User: The target is Activator of Hsp90 ATPase homologue 1/2-like C-terminal domain-containing protein, from Archaea.

Target sequence: MKTIKQKVDFNCNCNDLYNYLINPRKLSKIIGGKVTNTQKVGGKFSAYDGYIFGEIIELDPGKKIVLKWACQDFPDKQFSTVNIIFKGKTPKTCEIDFTHDDVPDELFEDLSLGWNEFYWDPIKDYLQDLMWK

Starting minibinder: MARRRRGRRPFRKLDAYALLRELRRRYRRRYSGRGERRRYERILEELEKEAAALVHGPDPEALEAFLDRLERMIAAV

Computed backbone of the complex, before any changes:
């Protein structure tokens, strides 16, 4: 089991970034795949039409998201833990401290790259598009 | 996508979404009219449905054929 750690900066305030990650209608538009999310501790979420799935462990609006997280390439019934801490750098920018614990060893490198490709980069592209309108 | 990895790769189903995102980007750059946008958004919407079906299905040959088709579509824009 390995741990992914990333620090990622976004050109939006932390409340907006939190909402982009938790609101299924907004996130579906941003990533281009269906998202479901009950938005309640103990509830379920999914992304990319069910390829990613799990349970919400902790929510602190604009500050923290903790998820029990898996994807279809995980060993059967195996889960990991995603922890996202939002840190306001300025009133208009937000940094996340991202931690993904209990990652299967064989998936570590692909998951590390995957967070950028399938989440952070789509969000950055979406924010860039907002700037131009 | 220029960065295709060789051999066995997890996330092959997610590659469809990466290619769809690239295809949308190529269409947006190439086509500026409202009618053109409406047309390619319909094309993308149908391709997204196909990608979603492949996430649920156990057919790796269909997935690879779809990825190849998306790559050809991207190259043609």
């Amino acid at each position: 089991m390995k741990t992914i750690k990333q620090k990622v900066d976004f050109n939006c305030n932390c409340n907006d970034l939190y909402n982009y990650l938790i609101n299924p209608r907004k996130l579906s538009k941003i990533i281009g795949g269906k998202v479901t999310n009950t938005q309640k501790v103990g509830g379920k979420f999914s992304a990319y039409d069910g390829y990613i799935f799990g349970e919400i462990i902790e929510l602190d609006p604009g500050k923290k998201i903790v998820l029990k997280w898996a994807c279809q390439d995980f060993p059967d019934k195996q889960f990991s833990t995603v922890n996202i801490i939002f840190k306001g750098k300025t009133p208009k920018t937000c940094e996340i401290d991202f931690t993904h614990d209990d990652v299967p060893d064989e998936l570590f490198e692909d998951l590390s790259l995957g967070w950028n490709e399938f989440y952070w980069d789509p969000i950055k592209d979406y924010l860039q598009d907002l700037m131009w309108k | 996508m220029a960065r295709r990895r060789r051999g066995r790769r997890p996330f092959r189903k997610l590659d469809a979404y990466a290619l769809l995102r690239e295809l949308r980007r190529r269409y947006r750059r190439r086509y500026s009219g409202r009618g053109e946008r409406r047309r390619y958004e319909r094309i993308l919407e149908e391709l997204e449905k196909e990608a979603a079906a492949l996430v649920h299905g156990p057919d790796p040959e269909a997935l690879e054929a779809f990825l190849d088709r998306l790559e050809r579509m991207i190259a043609a824009v």

Reply: All structures and binding outcomes here are predictions from modelled interfaces, not measurements.

User: The first trial makes Pro10Ser and Glu48Arg in the binder. Loop residue Pro10 rests against target Asp73, Leu107 and Asp110, while Glu48 grazes target Gly32. Is this favourable or unfavourable for binding?

Reply: Favourable, by prediction, so this becomes the parent sequence. Ser10 hydrogen-bonds to target Asp110, which loses its salt bridge to binder Arg5, and Arg48 still only grazes Gly32. A hydroxyl plausibly suits that carboxylate, though either substitution could be responsible.

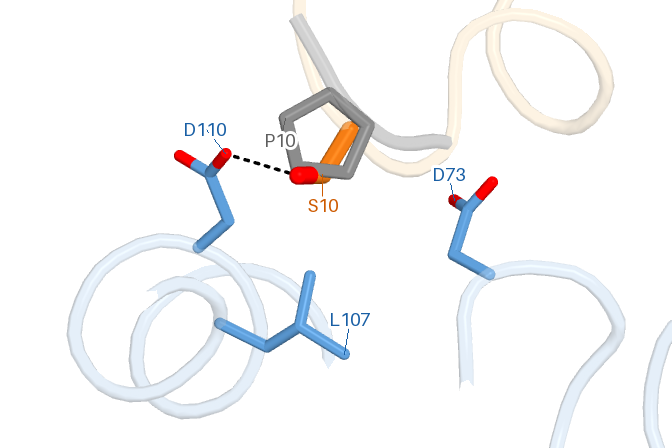
Pro10Ser near target Asp73, Leu107 and Asp110, with the old side chain gray, the new one orange and target residues blue. These views use one predicted model apiece and draw its polar contacts as dashes; some don't hold up in repeat predictions, and the text doesn't count them.

User: Phe11 lies against target Tyr51, Cys71, Asp73, Asp110 and Leu111, and helical Leu14 against target Tyr48, Tyr51 and Phe118. Do Phe11Lys and Leu14Arg weaken binding?

Reply: Yes, greatly, in the model. The binder shifts and Lys11 finds no lasting contact. Arg14 forms a salt bridge with target Asp110 but leaves Tyr48. Charged side chains probably suit this largely aromatic patch poorly.

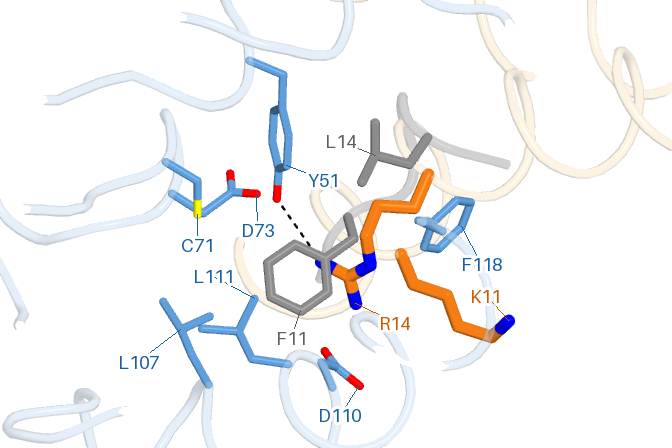
Phe11Lys and Leu14Arg near target Tyr51, Asp110, Leu111 and Phe118.

User: What's the likely effect of Phe11Tyr with Leu14Arg, at those same contacts?

Reply: Likely a large loss in binding. The pose moves, Tyr11 disengages, and Arg14 keeps target Phe118 but loses Tyr48 and Tyr51. Keeping a ring at position 11 is evidently not enough alongside Arg14.

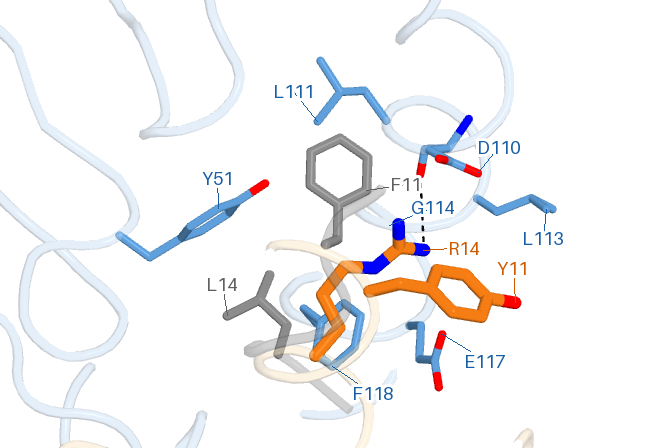
Phe11Tyr and Leu14Arg near target Tyr51, Asp110 and Phe118.

User: Arg4, in the first helix, has no stable contact, and Arg48 skims target Gly32. Do Arg4Lys and Arg48Lys improve on the parent sequence?

Reply: No, predicted binding is on a par, and the parent stays. Both lysines keep the charge and only brush the target, at Glu117 and Gly32 respectively.

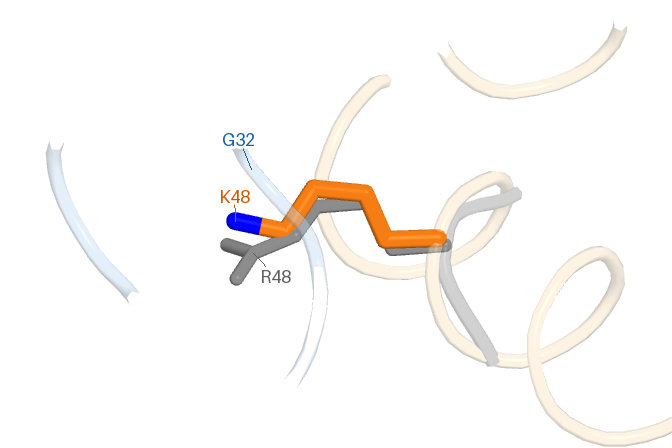
Arg48Lys beside target Gly32.

User: In the second helix, Arg21 touches target Pro122 and pairs with Asp125, which Arg25 just reaches. Are Arg21Met and Arg25Met favourable or unfavourable?

Reply: Unfavourable, the model suggests. Met21 only grazes target Ile31 and Pro122, and Met25 holds nothing. Removing positive charge beside an acidic surface is the likely cost.

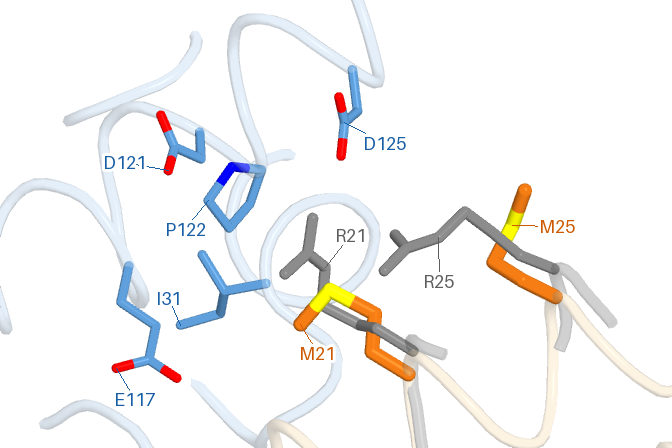
Arg21Met and Arg25Met near target Ile31, Pro122 and Asp125.

User: Arg4 and loop residues Arg9 and Gly57 have no lasting target contacts in the parent. Do Arg4Gln, Arg9Lys and Gly57Ser weaken binding?

Reply: No, they are predicted to strengthen it, giving a new parent sequence. Lys9 brushes target Asp110 and the others stay unengaged, so the contacts don't explain the gain.

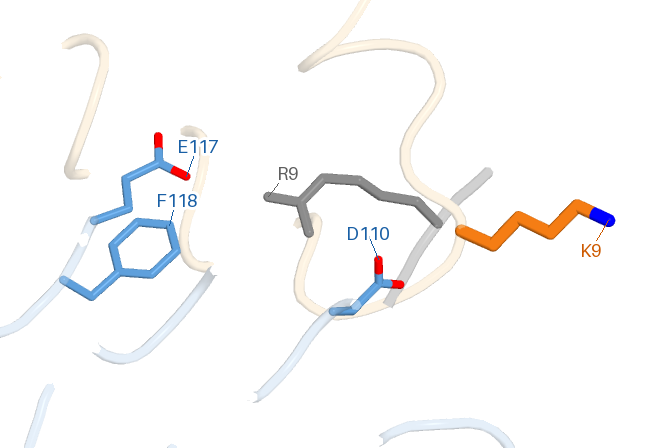
Arg9Lys near target Asp110, Glu117 and Phe118.

User: Asp15 sits near the like-charged target Glu117, while Met1 and Ser32 make no regular contact. What's the likely effect of Met1Leu, Asp15Phe and Ser32Arg?

Reply: Likely no real change, so none is kept. Phe15 meets target Phe118 and binder Arg8 forms new bonds to Asp110, but binder Arg5 loses its salt bridge to Glu117. These may offset each other.

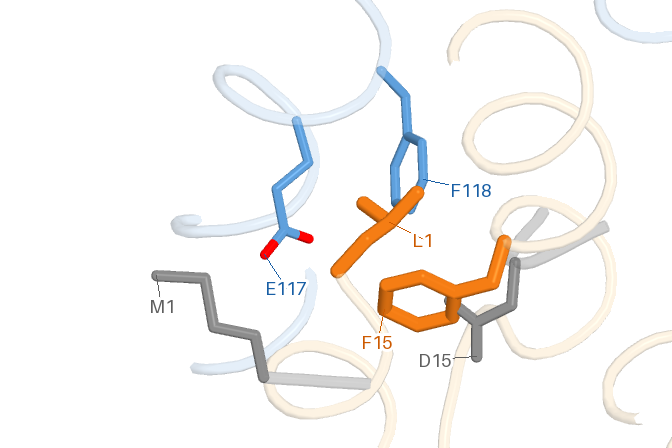
Asp15Phe and Met1Leu with target Glu117 and Phe118.

User: Lys13 leans on target Tyr51 and hydrogen-bonds to Gln72, next to Leu14 on its aromatic patch. Do Lys13His and Leu14Lys improve binding over the parent?

Reply: No, modelled binding declines sharply. His13 loses target Gln72, Lys14 loses Tyr48, and binder Phe11 loses its backbone hydrogen bond to Asp73. The pair seems to loosen the centre of the interface.

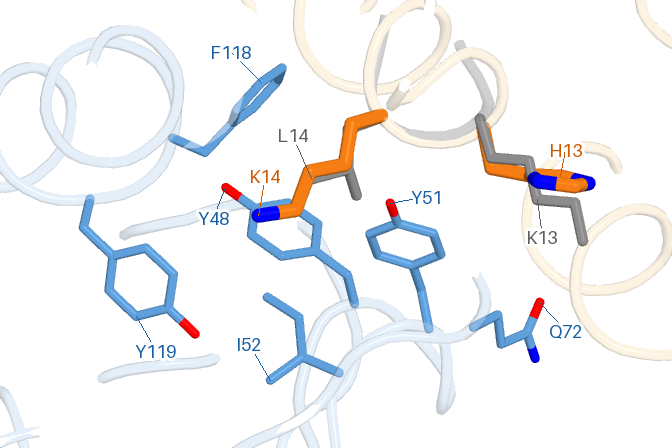
Lys13His and Leu14Lys near target Tyr48, Tyr51, Gln72 and Phe118.

User: Phe11 nestles between target Tyr51 and Leu111. In the third helix, Arg48 brushes target Gly32 and Asp49, and Ala52 rests on Asp49. Are Phe11His, Arg48Phe and Ala52Tyr favourable or unfavourable?

Reply: Strongly unfavourable, by prediction. No reliable binding arrangement emerges, so there are no new contacts to read. Histidine may be too polar, or tyrosine too bulky.

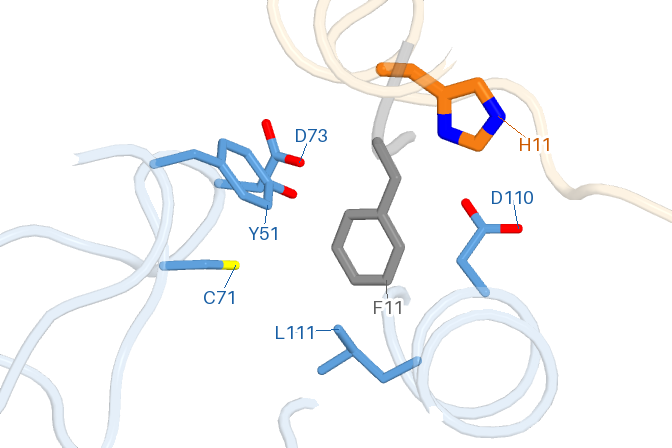
Phe11His with target Tyr51, Cys71, Asp110 and Leu111.

User: Tyr17 covers target Gly32, Gly33 and Tyr48 and hydrogen-bonds to Asp49, which Ala52 also touches. Do Tyr17Phe and Ala52Lys weaken binding?

Reply: Yes, the predicted drop is large. Phe17 loses the hydrogen bond and target Gly32, while Lys52 touches Asp49 without forming a salt bridge. The missing hydroxyl probably contributes.

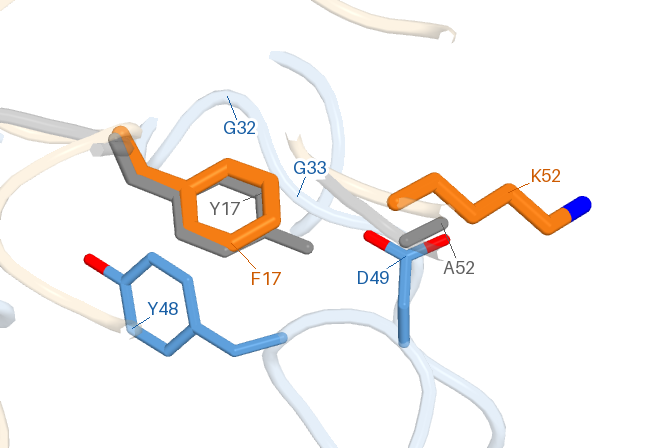
Tyr17Phe and Ala52Lys near target Gly32, Gly33, Tyr48 and Asp49.

User: Loop residue Arg8 lies along target Asp110 and Phe118 and pairs with Glu117. Lys13 holds target Tyr51 and Gln72, and Ala52 meets Asp49. What's the likely effect of Arg8Tyr, Lys13Gln and Ala52Thr?

Reply: Likely a loss in binding. Thr52 gains a hydrogen bond to target Asp49, but Tyr8 disengages, Gln13 drops Gln72, and binder Arg5 releases Glu117. The losses presumably outweigh the gain.

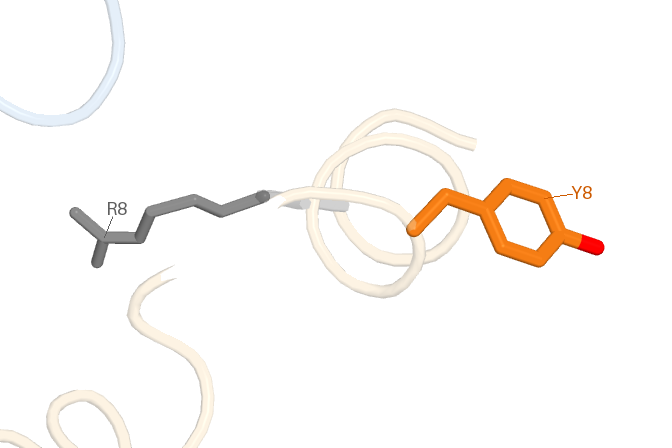
Arg8Tyr, with the old binder laid onto the new pose and no target residue close enough to draw.

User: Arg8 pairs with target Glu117, Phe11 contacts Tyr51 and Leu111, and Tyr17 bonds to Asp49. Do Arg8Glu, Phe11Leu and Tyr17Leu improve on the parent?

Reply: No, predicted binding falls steeply, and the model finds no dependable pose. Removing both rings while placing an acid near target acids could all contribute.

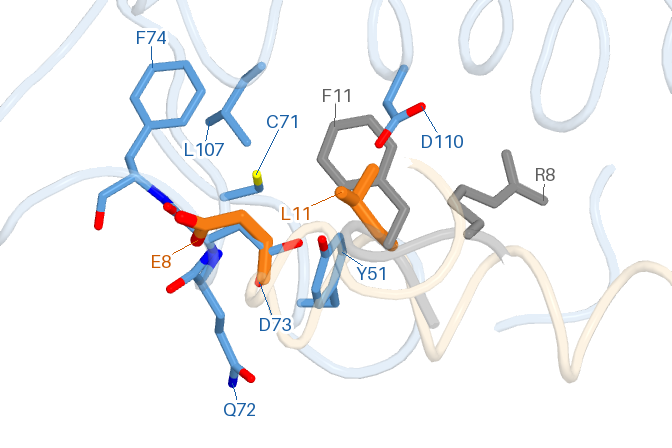
Phe11Leu and Arg8Glu, laid onto the earlier design's pose, with target Tyr51, Asp73 and Asp110.

User: Arg5 and Arg8 both pair with target Glu117, and Leu14 contacts Tyr48, Tyr51 and Phe118. Are Arg5Lys, Arg8Gly and Leu14Tyr favourable or unfavourable?

Reply: Very unfavourable in the model. Both salt bridges vanish, the binder shifts, Tyr14 misses target Tyr48, and binder Phe11 leaves Tyr51 and Cys71. Tyrosine may fit leucine's space poorly, though the lost arginines could matter too.

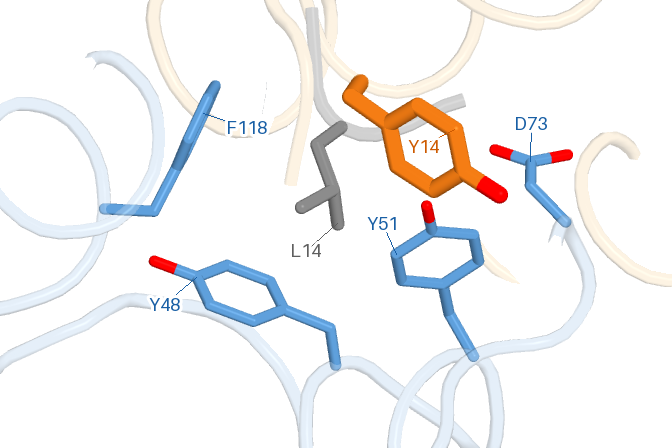
Leu14Tyr near target Tyr48, Tyr51 and Phe118.

User: Leu14 sits on that aromatic trio, Arg28 pairs with target Asp129, and Arg48 skims Gly32 and Asp49. Do Leu14Pro, Arg28Lys and Arg48Glu weaken binding?

Reply: Yes, they are expected to. Pro14 loses target Tyr48, Lys28 hardly reaches Asp129, and Glu48 makes no lasting contact. Every Leu14 replacement has lost Tyr48, suggesting that leucine's shape matters.

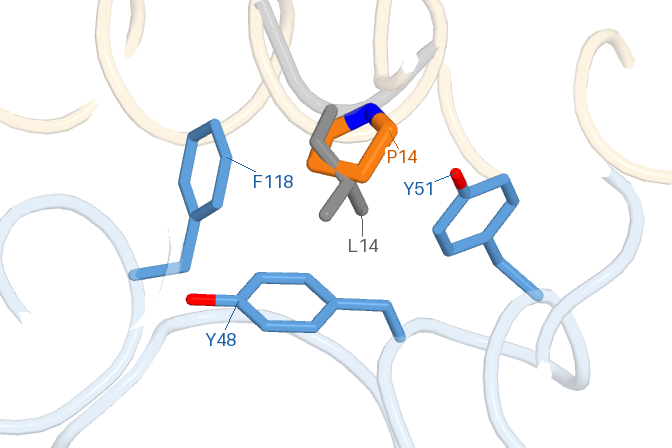
Leu14Pro near target Tyr48, Tyr51 and Phe118.

User: Val55, in the third helix, touches target Asp49 and Tyr51, with a backbone hydrogen bond to Gln72. Arg8 and Tyr17 bond to target Glu117 and Asp49 respectively. What's the likely effect of Arg8Gly, Tyr17Phe and Val55Ile?

Reply: Likely a loss in binding. Gly8 disengages, Phe17 touches target Asp49 without a hydrogen bond, and Ile55 keeps Tyr51 and Gln72 but leaves Asp49. The Tyr17 hydroxyl again looks useful, though its effect isn't isolated.

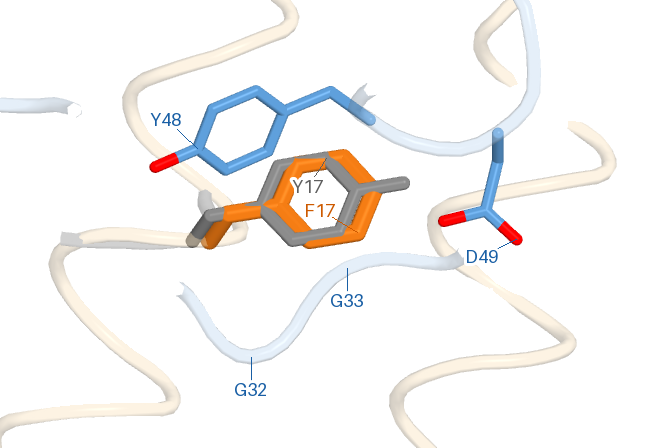
Tyr17Phe near target Gly32, Gly33, Tyr48 and Asp49.

User: Arg8 contacts target Asp110, Glu117 and Phe118, and Asp15 lies near Glu117. Do Arg8Trp and Asp15Glu improve on the parent?

Reply: No, computed binding is about level, so the parent stays. Trp8 spreads across target Asp110, Leu113, Gly114, Glu117 and Phe118, while Glu15 has no stable contact. Broad packing may compensate for the lost salt bridge.

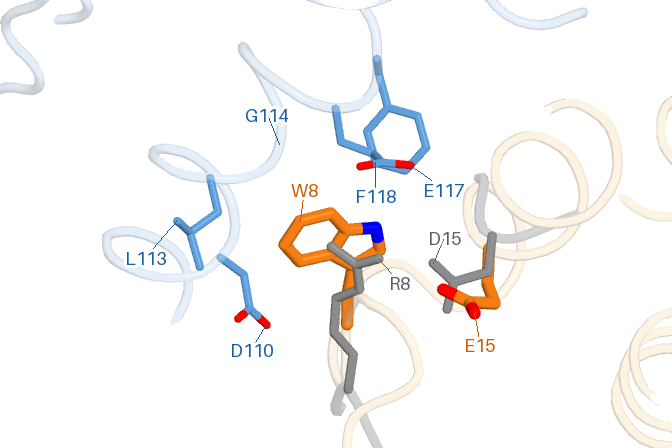
Arg8Trp and Asp15Glu near target Asp110, Leu113, Gly114, Glu117 and Phe118.

User: Arg21 now hydrogen-bonds to the backbone of target Glu117 and touches Pro122, while Val55 meets Asp49, Tyr51 and Gln72. Are Arg21Val and Val55His favourable or unfavourable?

Reply: Markedly unfavourable, by prediction. Val21 only grazes the target, His55 disengages, and binder Lys13 loses target Gln72. New salt bridges from binder Arg24 and Arg28 don't compensate. Valine may be too short, and histidine too large.

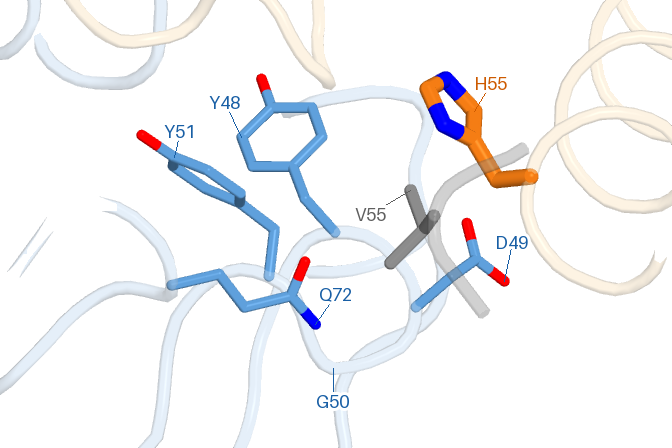
Val55His near target Asp49, Tyr51 and Gln72.

User: Which design is best overall, and what does this target want?

Reply: The best carries Arg4Gln, Arg9Lys, Pro10Ser, Glu48Arg and Gly57Ser. It has a confidently modelled interface and is predicted to bind far better than the start.

Final sequence: MARQRRGRKSFRKLDAYALLRELRRRYRRRYSGRGERRRYERILEELRKEAAALVHSPDPEALEAFLDRLERMIAAV

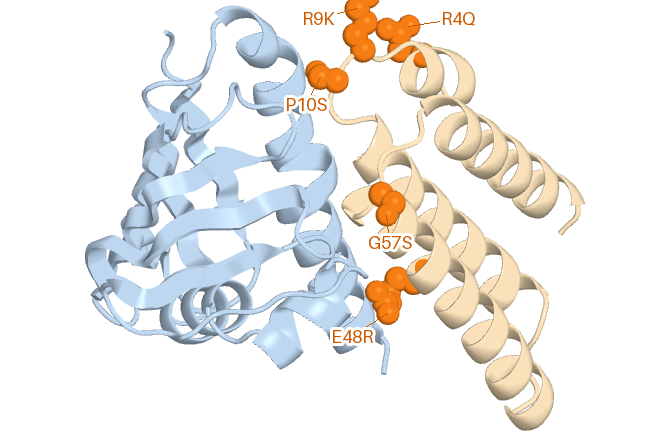
The final complex, with the target pale blue, the binder pale orange and side chains that differ from the start as orange spheres.

Substitutions came in groups, so single-position preferences are inferences. The predictions favour a hydrophobic centre, with binder Phe11 against target Tyr51, Cys71 and Leu111, and binder Leu14 against Tyr48, Tyr51 and Phe118. Around it, they favour Tyr17 for its hydroxyl at target Asp49, Lys13 reaching target Gln72, Ser10 bonding to target Asp110, and compact Ala52 and Val55 beside target Asp49.

At the acidic rim, they favour binder arginines at positions 5, 8, 21, 25 and 28, facing target Glu117, Asp125 and Asp129, although tryptophan appears tolerated at 8. Binder positions 4 and 15 look flexible. The predictions argue against adding charge to the centre, reshaping Phe11 or Leu14, removing the Tyr17 hydroxyl, or stripping rim arginines without replacing their contacts.